Side-chain recognition between a minibinder and the TrkA RCK C-terminal domain

The target was the RCK C-terminal domain of the Trk system potassium uptake protein TrkA from Escherichia coli O6:H1.

Target sequence: VGVSSLRRGVAEAIEAVAHGDESTSRVVGRVIDEIKLPPGTIIGAVVRGNDVMIANDNLRIEQGDHVIMFLTDKKFITDVERLFQP

Starting minibinder sequence: MYRSLAEQAKRYARDPREGLEFARELFEFVAFRPKDPEMQAFALENARRLRRELGGSDDLAAAAERYRSRKSMSKDELIRALRDIFRKYGLID

Computed backbone of the complex, before any changes:
Amino acid sequence: VGVSSLRRGVAEAIEAVAHGDESTSRVVGRVIDEIKLPPGTIIGAVVRGNDVMIANDNLRIEQGDHVIMFLTDKKFITDVERLFQP
Amino acid sequence: MYRSLAEQAKRYARDPREGLEFARELFEFVAFRPKDPEMQAFALENARRLRRELGGSDDLAAAAERYRSRKSMSKDELIRALRDIFRKYGLID
């Protein structure tokens, strides 16, 4: 599990890659609304392969998904990074 | 319980109306790149609802034409385009 890309010092979208499986990851196997995100953090889209999806009641995060989020408060970047680590 | 993208955008945007505009554009972006018919139907329905809430036409024919070329985007291009939408509506600096 890892976080693939962050841009420090500039307000940017955060891309995190969901690694692992349901037993090792805080996000893999969970429906979007089960994931507790820091304040000001919004999931905008999930990129799976070459397809883009928006969170809904039935969208479950799978291994390898690129979860695209943005932070309106950059102090929570580390918390988001930890969420996507095992 | 799922909290919708529009509700989240309104909560954290500086202007609730711009939050709705962001959500509308994002749903339209997703609606015309379908590998998943259920996701497409979800995105279309929400885009139409948001257009009506914002006082516009819910006819998506022009948006469909505009976004048809996006079917060939690579993963990196999709991520870049999504980030640009977030920036356009002031949700990131």
């Amino acid at each position: 599990v890892g976080v693939s890309s962050l841009r420090r010092g500039v307000a940017e979208a955060i891309e995190a890659v969901a690694h692992g499986d349901e037993s090792t990851s805080r996000v893999v196997g969970r429906v979007i609304d089960e994931i507790k995100l820091p304040p000001g953090t919004i999931i905008g889209a999930v990129v799976r392969g070459n397809d883009v999806m928006i969170a809904n009641d039935n969208l479950r995060i799978e291994q390898g998904d690129h979860v695209i989020m943005f932070l309106t408060d950059k102090k929570f970047i580390t918390d988001v990074e930890r969420l996507f680590q095992p | 319980m799922y909290r919708s993208l529009a509700e989240q955008a309104k909560r954290y945007a500086r202007d609730p109306r711009e939050g709705l505009e962001f959500a509308r554009e994002l749903f339209e972006f997703v609606a015309f790149r379908p590998k998943d018919p259920e996701m497409q139907a979800f995105a279309l329905e929400n885009a139409r609802r948001l257009r009506r809430e914002l006082g516009g036409s819910d006819d998506l024919a022009a948006a469909a034409e505009r976004y048809r070329s996006r079917k060939s985007m690579s993963k990196d291009e999709l991520i870049r385009a999504l980030r640009d939408i977030f920036r356009k509506y002031g949700l990131i600096d």

All structures and outcomes here were predicted by computation, not measured, and real binding may differ.

The first trial made E18L+P34S in the binder. Neither E18, in helix 2, nor P34, in the following loop, had a persistent contact with the target. The pair ranked far better than the start and was carried forward. L18 made no lasting contact either, and S34 only grazed target D51 and V52, but a hydrogen bond to the target's N50 backbone passed from binder R33 to K35. Removing the rigid proline may have let the loop settle, although neither mutation was tested alone.

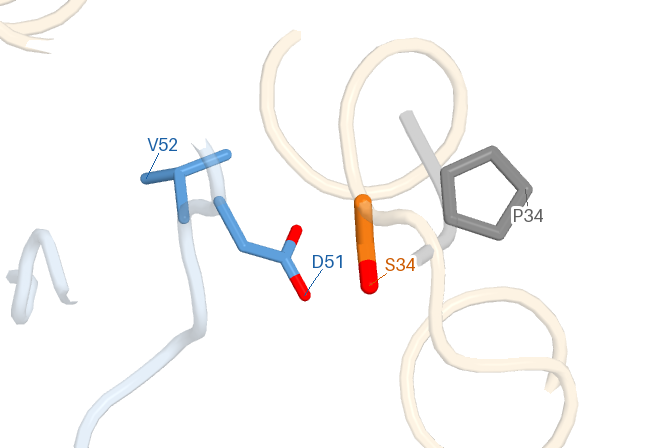
P34S beside target D51 and V52, with the old side chain gray, the new one orange and target residues blue. These views use one predicted model apiece and draw its polar contacts as dashes; the text follows the consensus of the predictions, so the two can differ.

Trial 2 introduced L18W+R33L in helix 2, where L18 had no regular partner on the target and R33 lightly touched its D51 and V52. The variant ranked worse than the best design so far. The new side chains engaged the target no more than the old, while binder Y2 lost its contacts with target I32 and D33. The contacts at the mutated sites did not explain the decline.

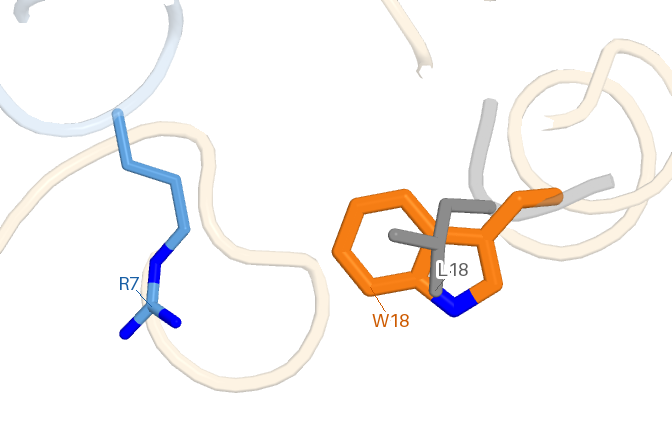
L18W, shown with target R7.

In trial 3, V30M replaced a helix 2 valine that rested against target V52, M53 and I54. This was predicted to be severely damaging, and no reliable bound arrangement emerged. Methionine is also hydrophobic, so the likely problem was shape: a long, flexible chain stood where a short, branched one had fitted.

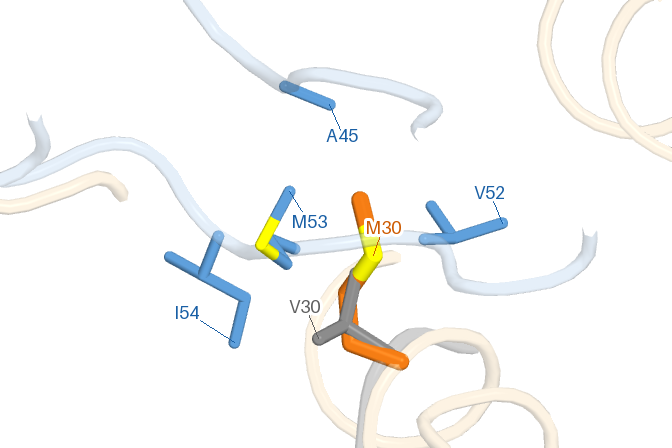
V30M among target A45, V52, M53 and I54.

Trial 4 made L82I in helix 5, where the leucine lay against target A45. The mutation ranked better and was kept. I82 reached target I68, while binder I79 also gained contact with that residue and binder K75 with target H66. Since the two side chains are the same size, moving the branch closer to the backbone probably improved the fit of the helix on the target's sheet.

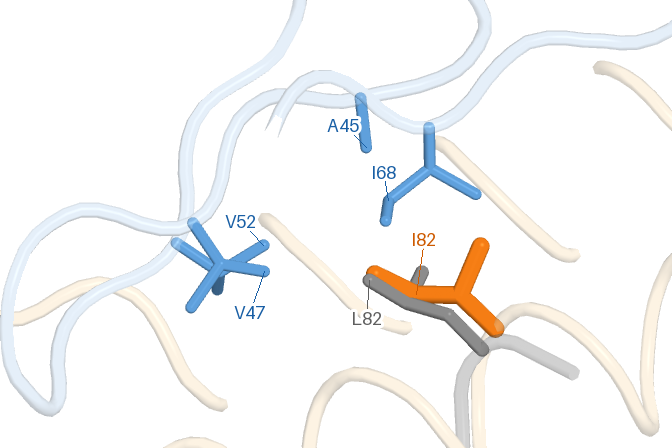
L82I with target A45, V47, V52 and I68.

Y2L+L78A followed in trial 5. Near the binder's N terminus, Y2 had contacted target I32, D33 and A55 and formed hydrogen bonds with D33 and I43. In helix 5, L78 had covered target V47, N50, D51 and V52. The combination ranked far worse and could not be placed on the target with confidence. Losing the aromatic ring, the leucine's hydrophobic bulk or both could have been responsible.

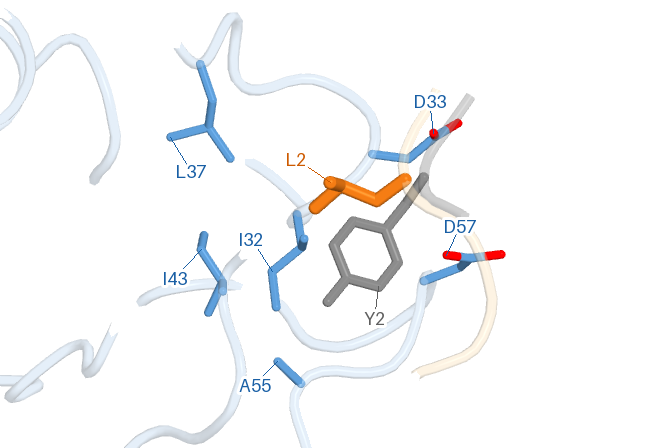
Y2L with target I32, D33, L37, I43, A55 and D57.

Trial 6 tested K35P+F42L. The loop residue K35 had hydrogen-bonded to target N50 and, through its own backbone, to D51, while F42 in helix 3 had leaned on target I54 and N56. Together the mutations were predicted to be highly damaging. P35 still touched target D51 but made neither bond, and L42 merely brushed target N56. Proline lacks a backbone hydrogen bond donor and leucine offers less surface than phenylalanine, so both may have contributed.

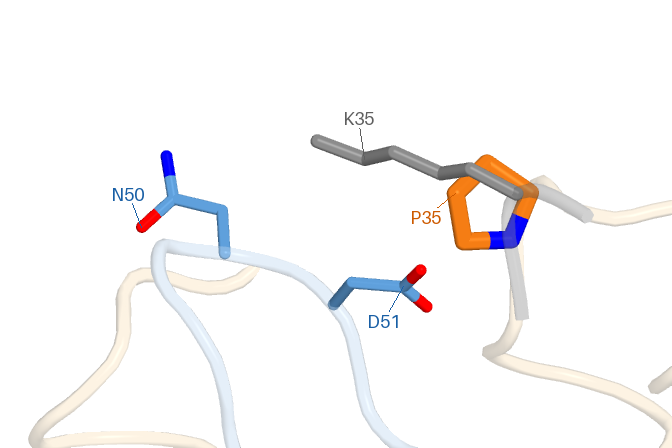
K35P next to target N50 and D51.

In trial 7, V30L+D36A altered the valine facing target V52, M53 and I54, and a loop aspartate in marginal contact with target D51. The result ranked far worse, with no dependable model of the complex. Crowding at binder position 30 would agree with the V30M result, though an effect of D36A could not be excluded.

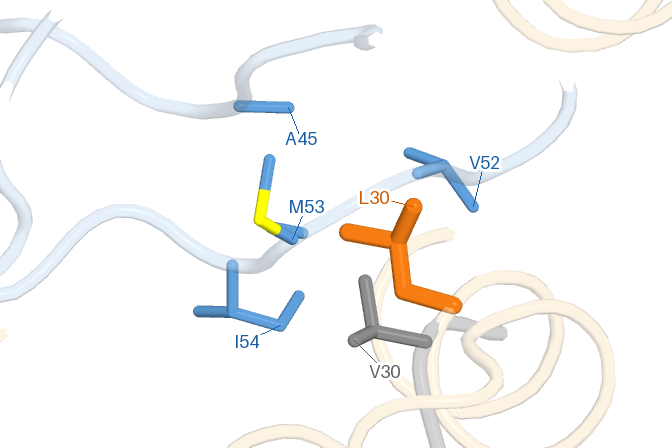
V30L with target A45, V52, M53 and I54.

Trial 8 combined Y2S+F42W, changing the tyrosine beside target I32, D33 and A55 and the phenylalanine on target I54 and N56. The pair was predicted to be tolerated, ranking about level with the best design so far, and was not adopted. S2 made no lasting contact, whereas W42 kept the phenylalanine's partners. Either the tyrosine mattered less than its contacts suggested, or the larger ring at position 42 offset its loss.

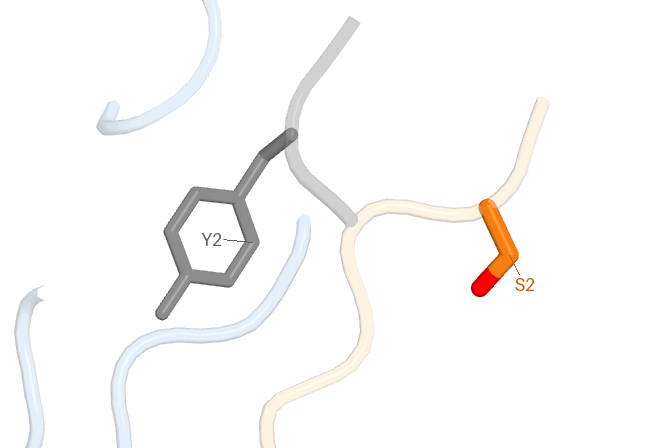
Y2S, with the old binder laid onto the new pose and no target residue near enough to draw.

Trial 9 made Y12S+V30L. Y12 in helix 1 had lain across target G40, I42 and T72, and V30 against target V52, M53 and I54. This variant ranked far worse and had no convincing placement on the target. Every variant with a larger residue at position 30 had now fared badly, which suggested a tight space there and left the cost of Y12S unknown.

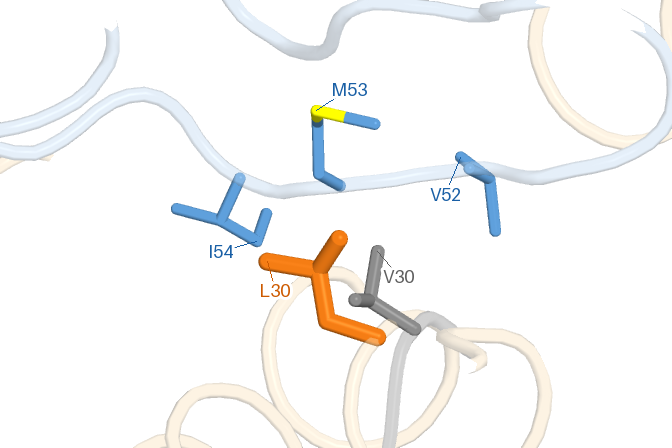
V30L near target V52, M53 and I54, with the variant laid onto the earlier design's pose.

Y89M+D93S, in trial 10, changed the binder's C-terminal region. Y89 in helix 5 had no consistent target contact, and the terminal D93 only skimmed target S5. The mutations were predicted to be severely damaging, leaving the binder's position uncertain. Such sparse contacts did not account for the result, although the tyrosine may have supported the binder's own fold.

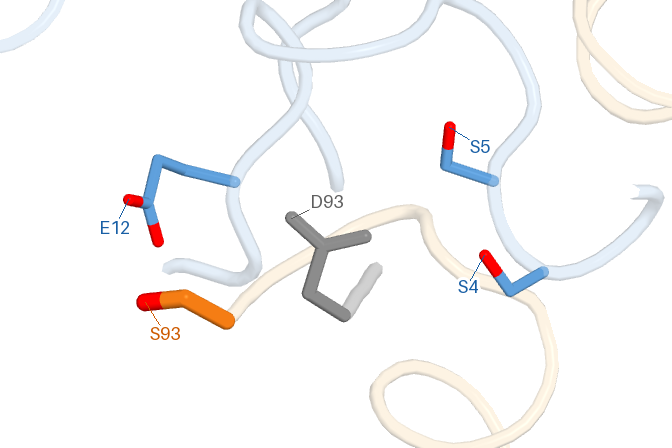
D93S near target S4, S5 and E12, with the variant superimposed on the earlier design's pose.

Trial 11 placed I79F in helix 5, where the isoleucine sat among target E15, V47, H66 and I68. It ranked worse. F79 retained target E15 and I68 but lost V47 and H66, and binder F86 came away from target I68. The rigid ring apparently fitted this part of the sheet less well than the compact isoleucine.

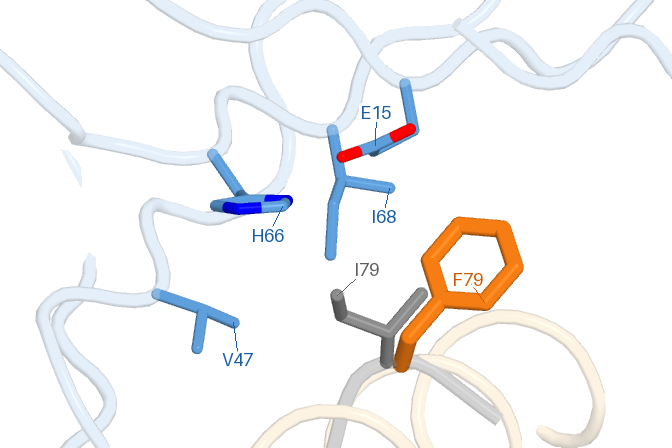
I79F among target E15, V47, H66 and I68.

Trial 12 changed two loop residues with R14P+I92V. R14 had glanced off target L6 and R8, and I92 had rested on target E12 and A13. Predicted to be advantageous, the pair was incorporated into the best design so far. P14 had no sustained target contact, while V92 kept the old partners and added target A11. The smaller valine may have seated the tail more closely, or proline may have stiffened its loop; the trial did not separate these effects.

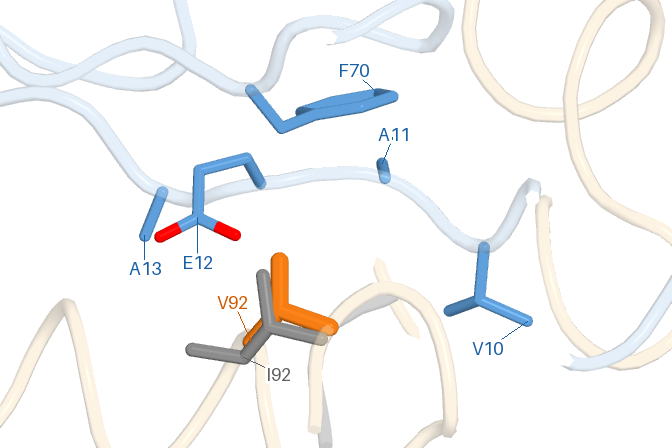
I92V with target V10, A11, E12, A13 and F70.

In trial 13, F22M+L91P altered a helix 2 residue and a tail residue that both touched target F70. L91 also shared a backbone-to-backbone hydrogen bond with target A11. The variant ranked worse. M22 still reached target F70, but P91 lost both that contact and the bond, and binder V92 slipped off target A11 and A13. Proline plausibly disturbed the pairing of the backbones, though F22M may also have had a cost.

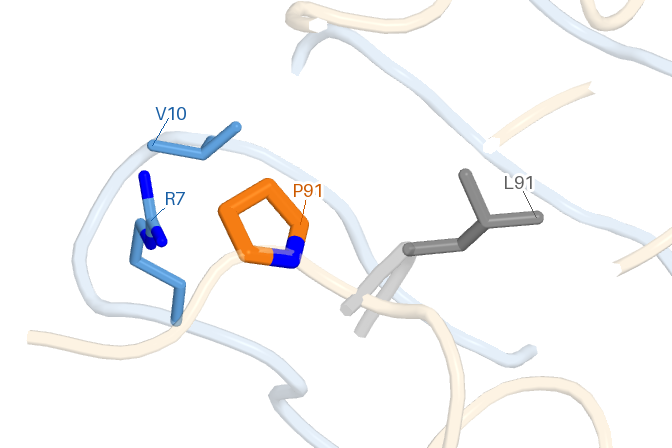
L91P with target R7 and V10, the old binder overlaid on the new pose.

Trial 14 tried M39V+V92I. M39 in helix 3 had spanned target M53 and I54, and V92 had lain along target A11, E12 and A13. This combination ranked far worse. V39 no longer reached target I54, and I92 gave up target A11. Because isoleucine had served at position 92 in earlier leading designs, shortening M39 was a reasonable suspect, but it was not tested alone.

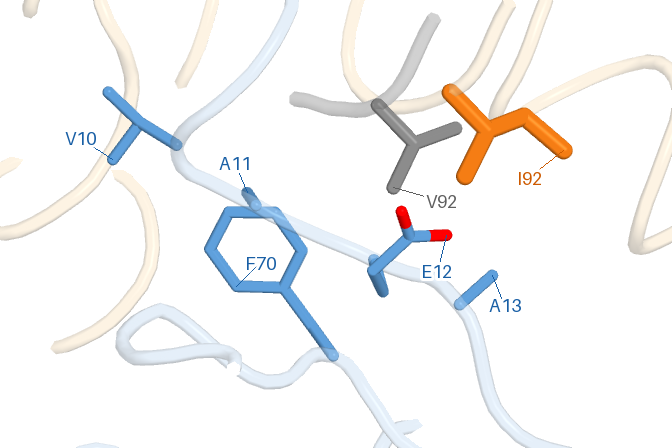
V92I alongside target V10, A11, E12, A13 and F70.

Trial 15 introduced M73F+K75T. The loop residue M73 had just reached target N50, while K75 in helix 5 lay on target V47 and H66 and hydrogen-bonded through its backbone to N50. The pair was predicted to be highly damaging. The binder shifted, with F73 meeting target V47 and T75 touching target I68 and hydrogen-bonding to E15. Meanwhile binder L26, V30 and K35 lost interactions with target I54, M53 and N50, respectively. The new contacts, including a salt bridge from binder R83 to target E12, apparently could not repay those losses.

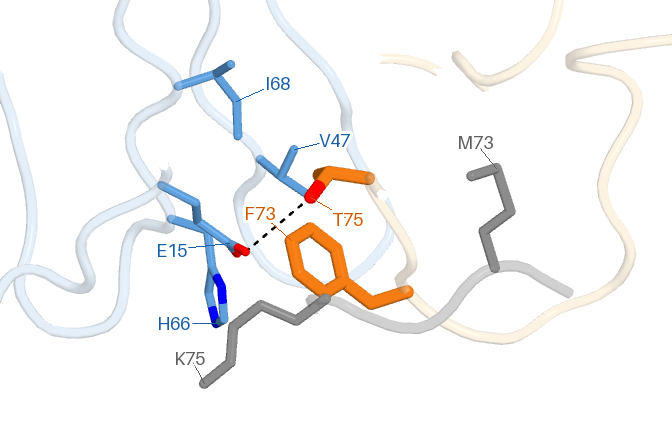
M73F+K75T with target E15, V47, H66 and I68, the old binder laid onto the new pose.

Y12Q+I79L, in trial 16, replaced the tyrosine over target G40, I42 and T72 and the isoleucine among target E15, V47, H66 and I68. It ranked worse than the best design so far. Q12 gained a hydrogen bond to target T72 but lost G40. L79 kept the same partners, although binder I82 lost target A45. Reduced aromatic surface or altered branching may have outweighed the added bond.

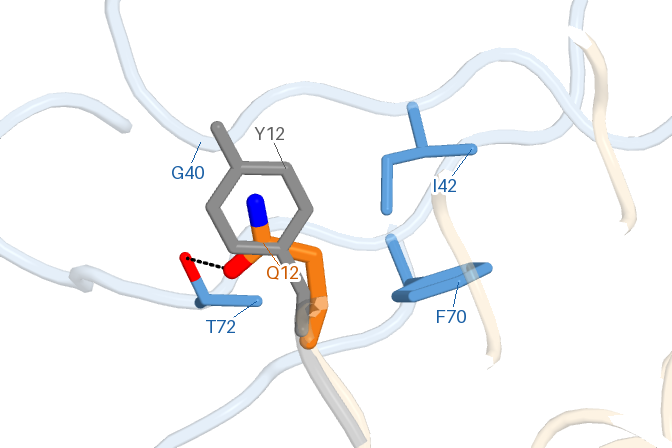
Y12Q with target G40, I42, F70 and T72.

Trial 17 made I82A+R83E in helix 5. I82 had bridged target A45 and I68, while R83 had only fleeting contact with target A13 and E15. The mutations were predicted to be damaging. A82 scarcely reached target I68, and E83 lay at the edge of target E15 and I68. A gap left by alanine and repulsion between the glutamates were both possible causes.

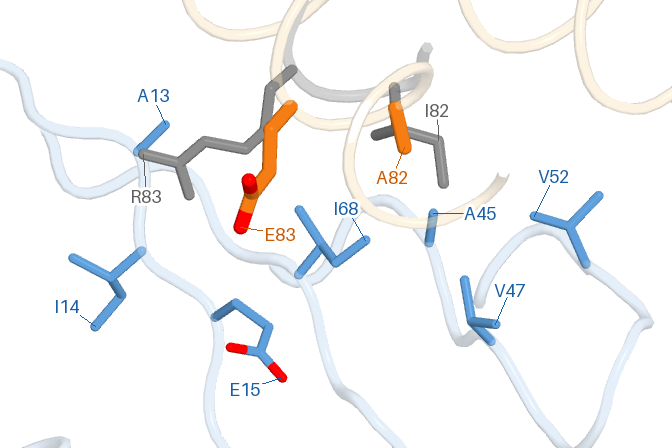
I82A+R83E with target A13, I14, E15, A45, V47, V52 and I68.

The best design overall came from trial 12 and carried R14P+E18L+P34S+L82I+I92V. It ranked far better than the start, and its interface was predicted with confidence.

Final minibinder sequence: MYRSLAEQAKRYAPDPRLGLEFARELFEFVAFRSKDPEMQAFALENARRLRRELGGSDDLAAAAERYRSRKSMSKDELIRAIRDIFRKYGLVD

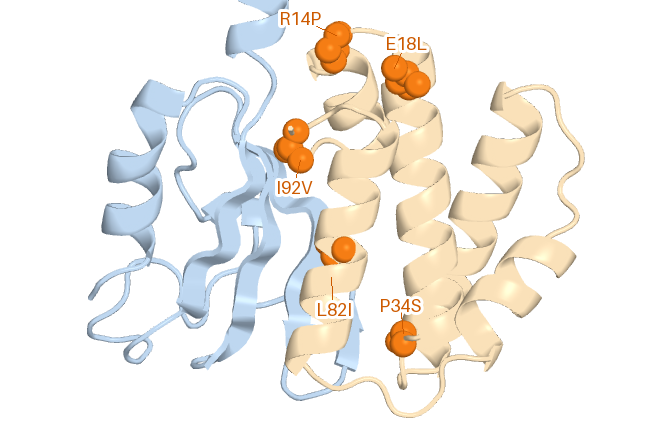
The final complex, with the target pale blue, the binder pale orange and side chains that differ from the start as orange spheres.

Overall, the predictions favored closely fitted hydrophobic side chains over two neighboring areas of the target. Target V52, M53 and I54 were covered by binder L5, L26, F27, F29, V30, M39 and F42. The clearest preference there was for a compact valine at position 30, and paired mutations suggested keeping a long side chain at 39 and an aromatic one at 42. The target's sheet around A45, V47, I68 and F70 received binder K75, L78, I79, I82 and F86. Isoleucine was preferred to phenylalanine at 79 and to leucine at 82.

Around this core, the better-ranked designs kept binder Y12 over target I42, the K35 loop hydrogen-bonded to target N50 and D51, and the L91 and V92 tail along target A11 to A13. The predictions argued against enlarging position 30 and, with less certainty because the mutations came in pairs, against alanine at 78 or 82 and proline at 34, 35 or 91. They did not favor new polar contacts that came at the expense of the established packing.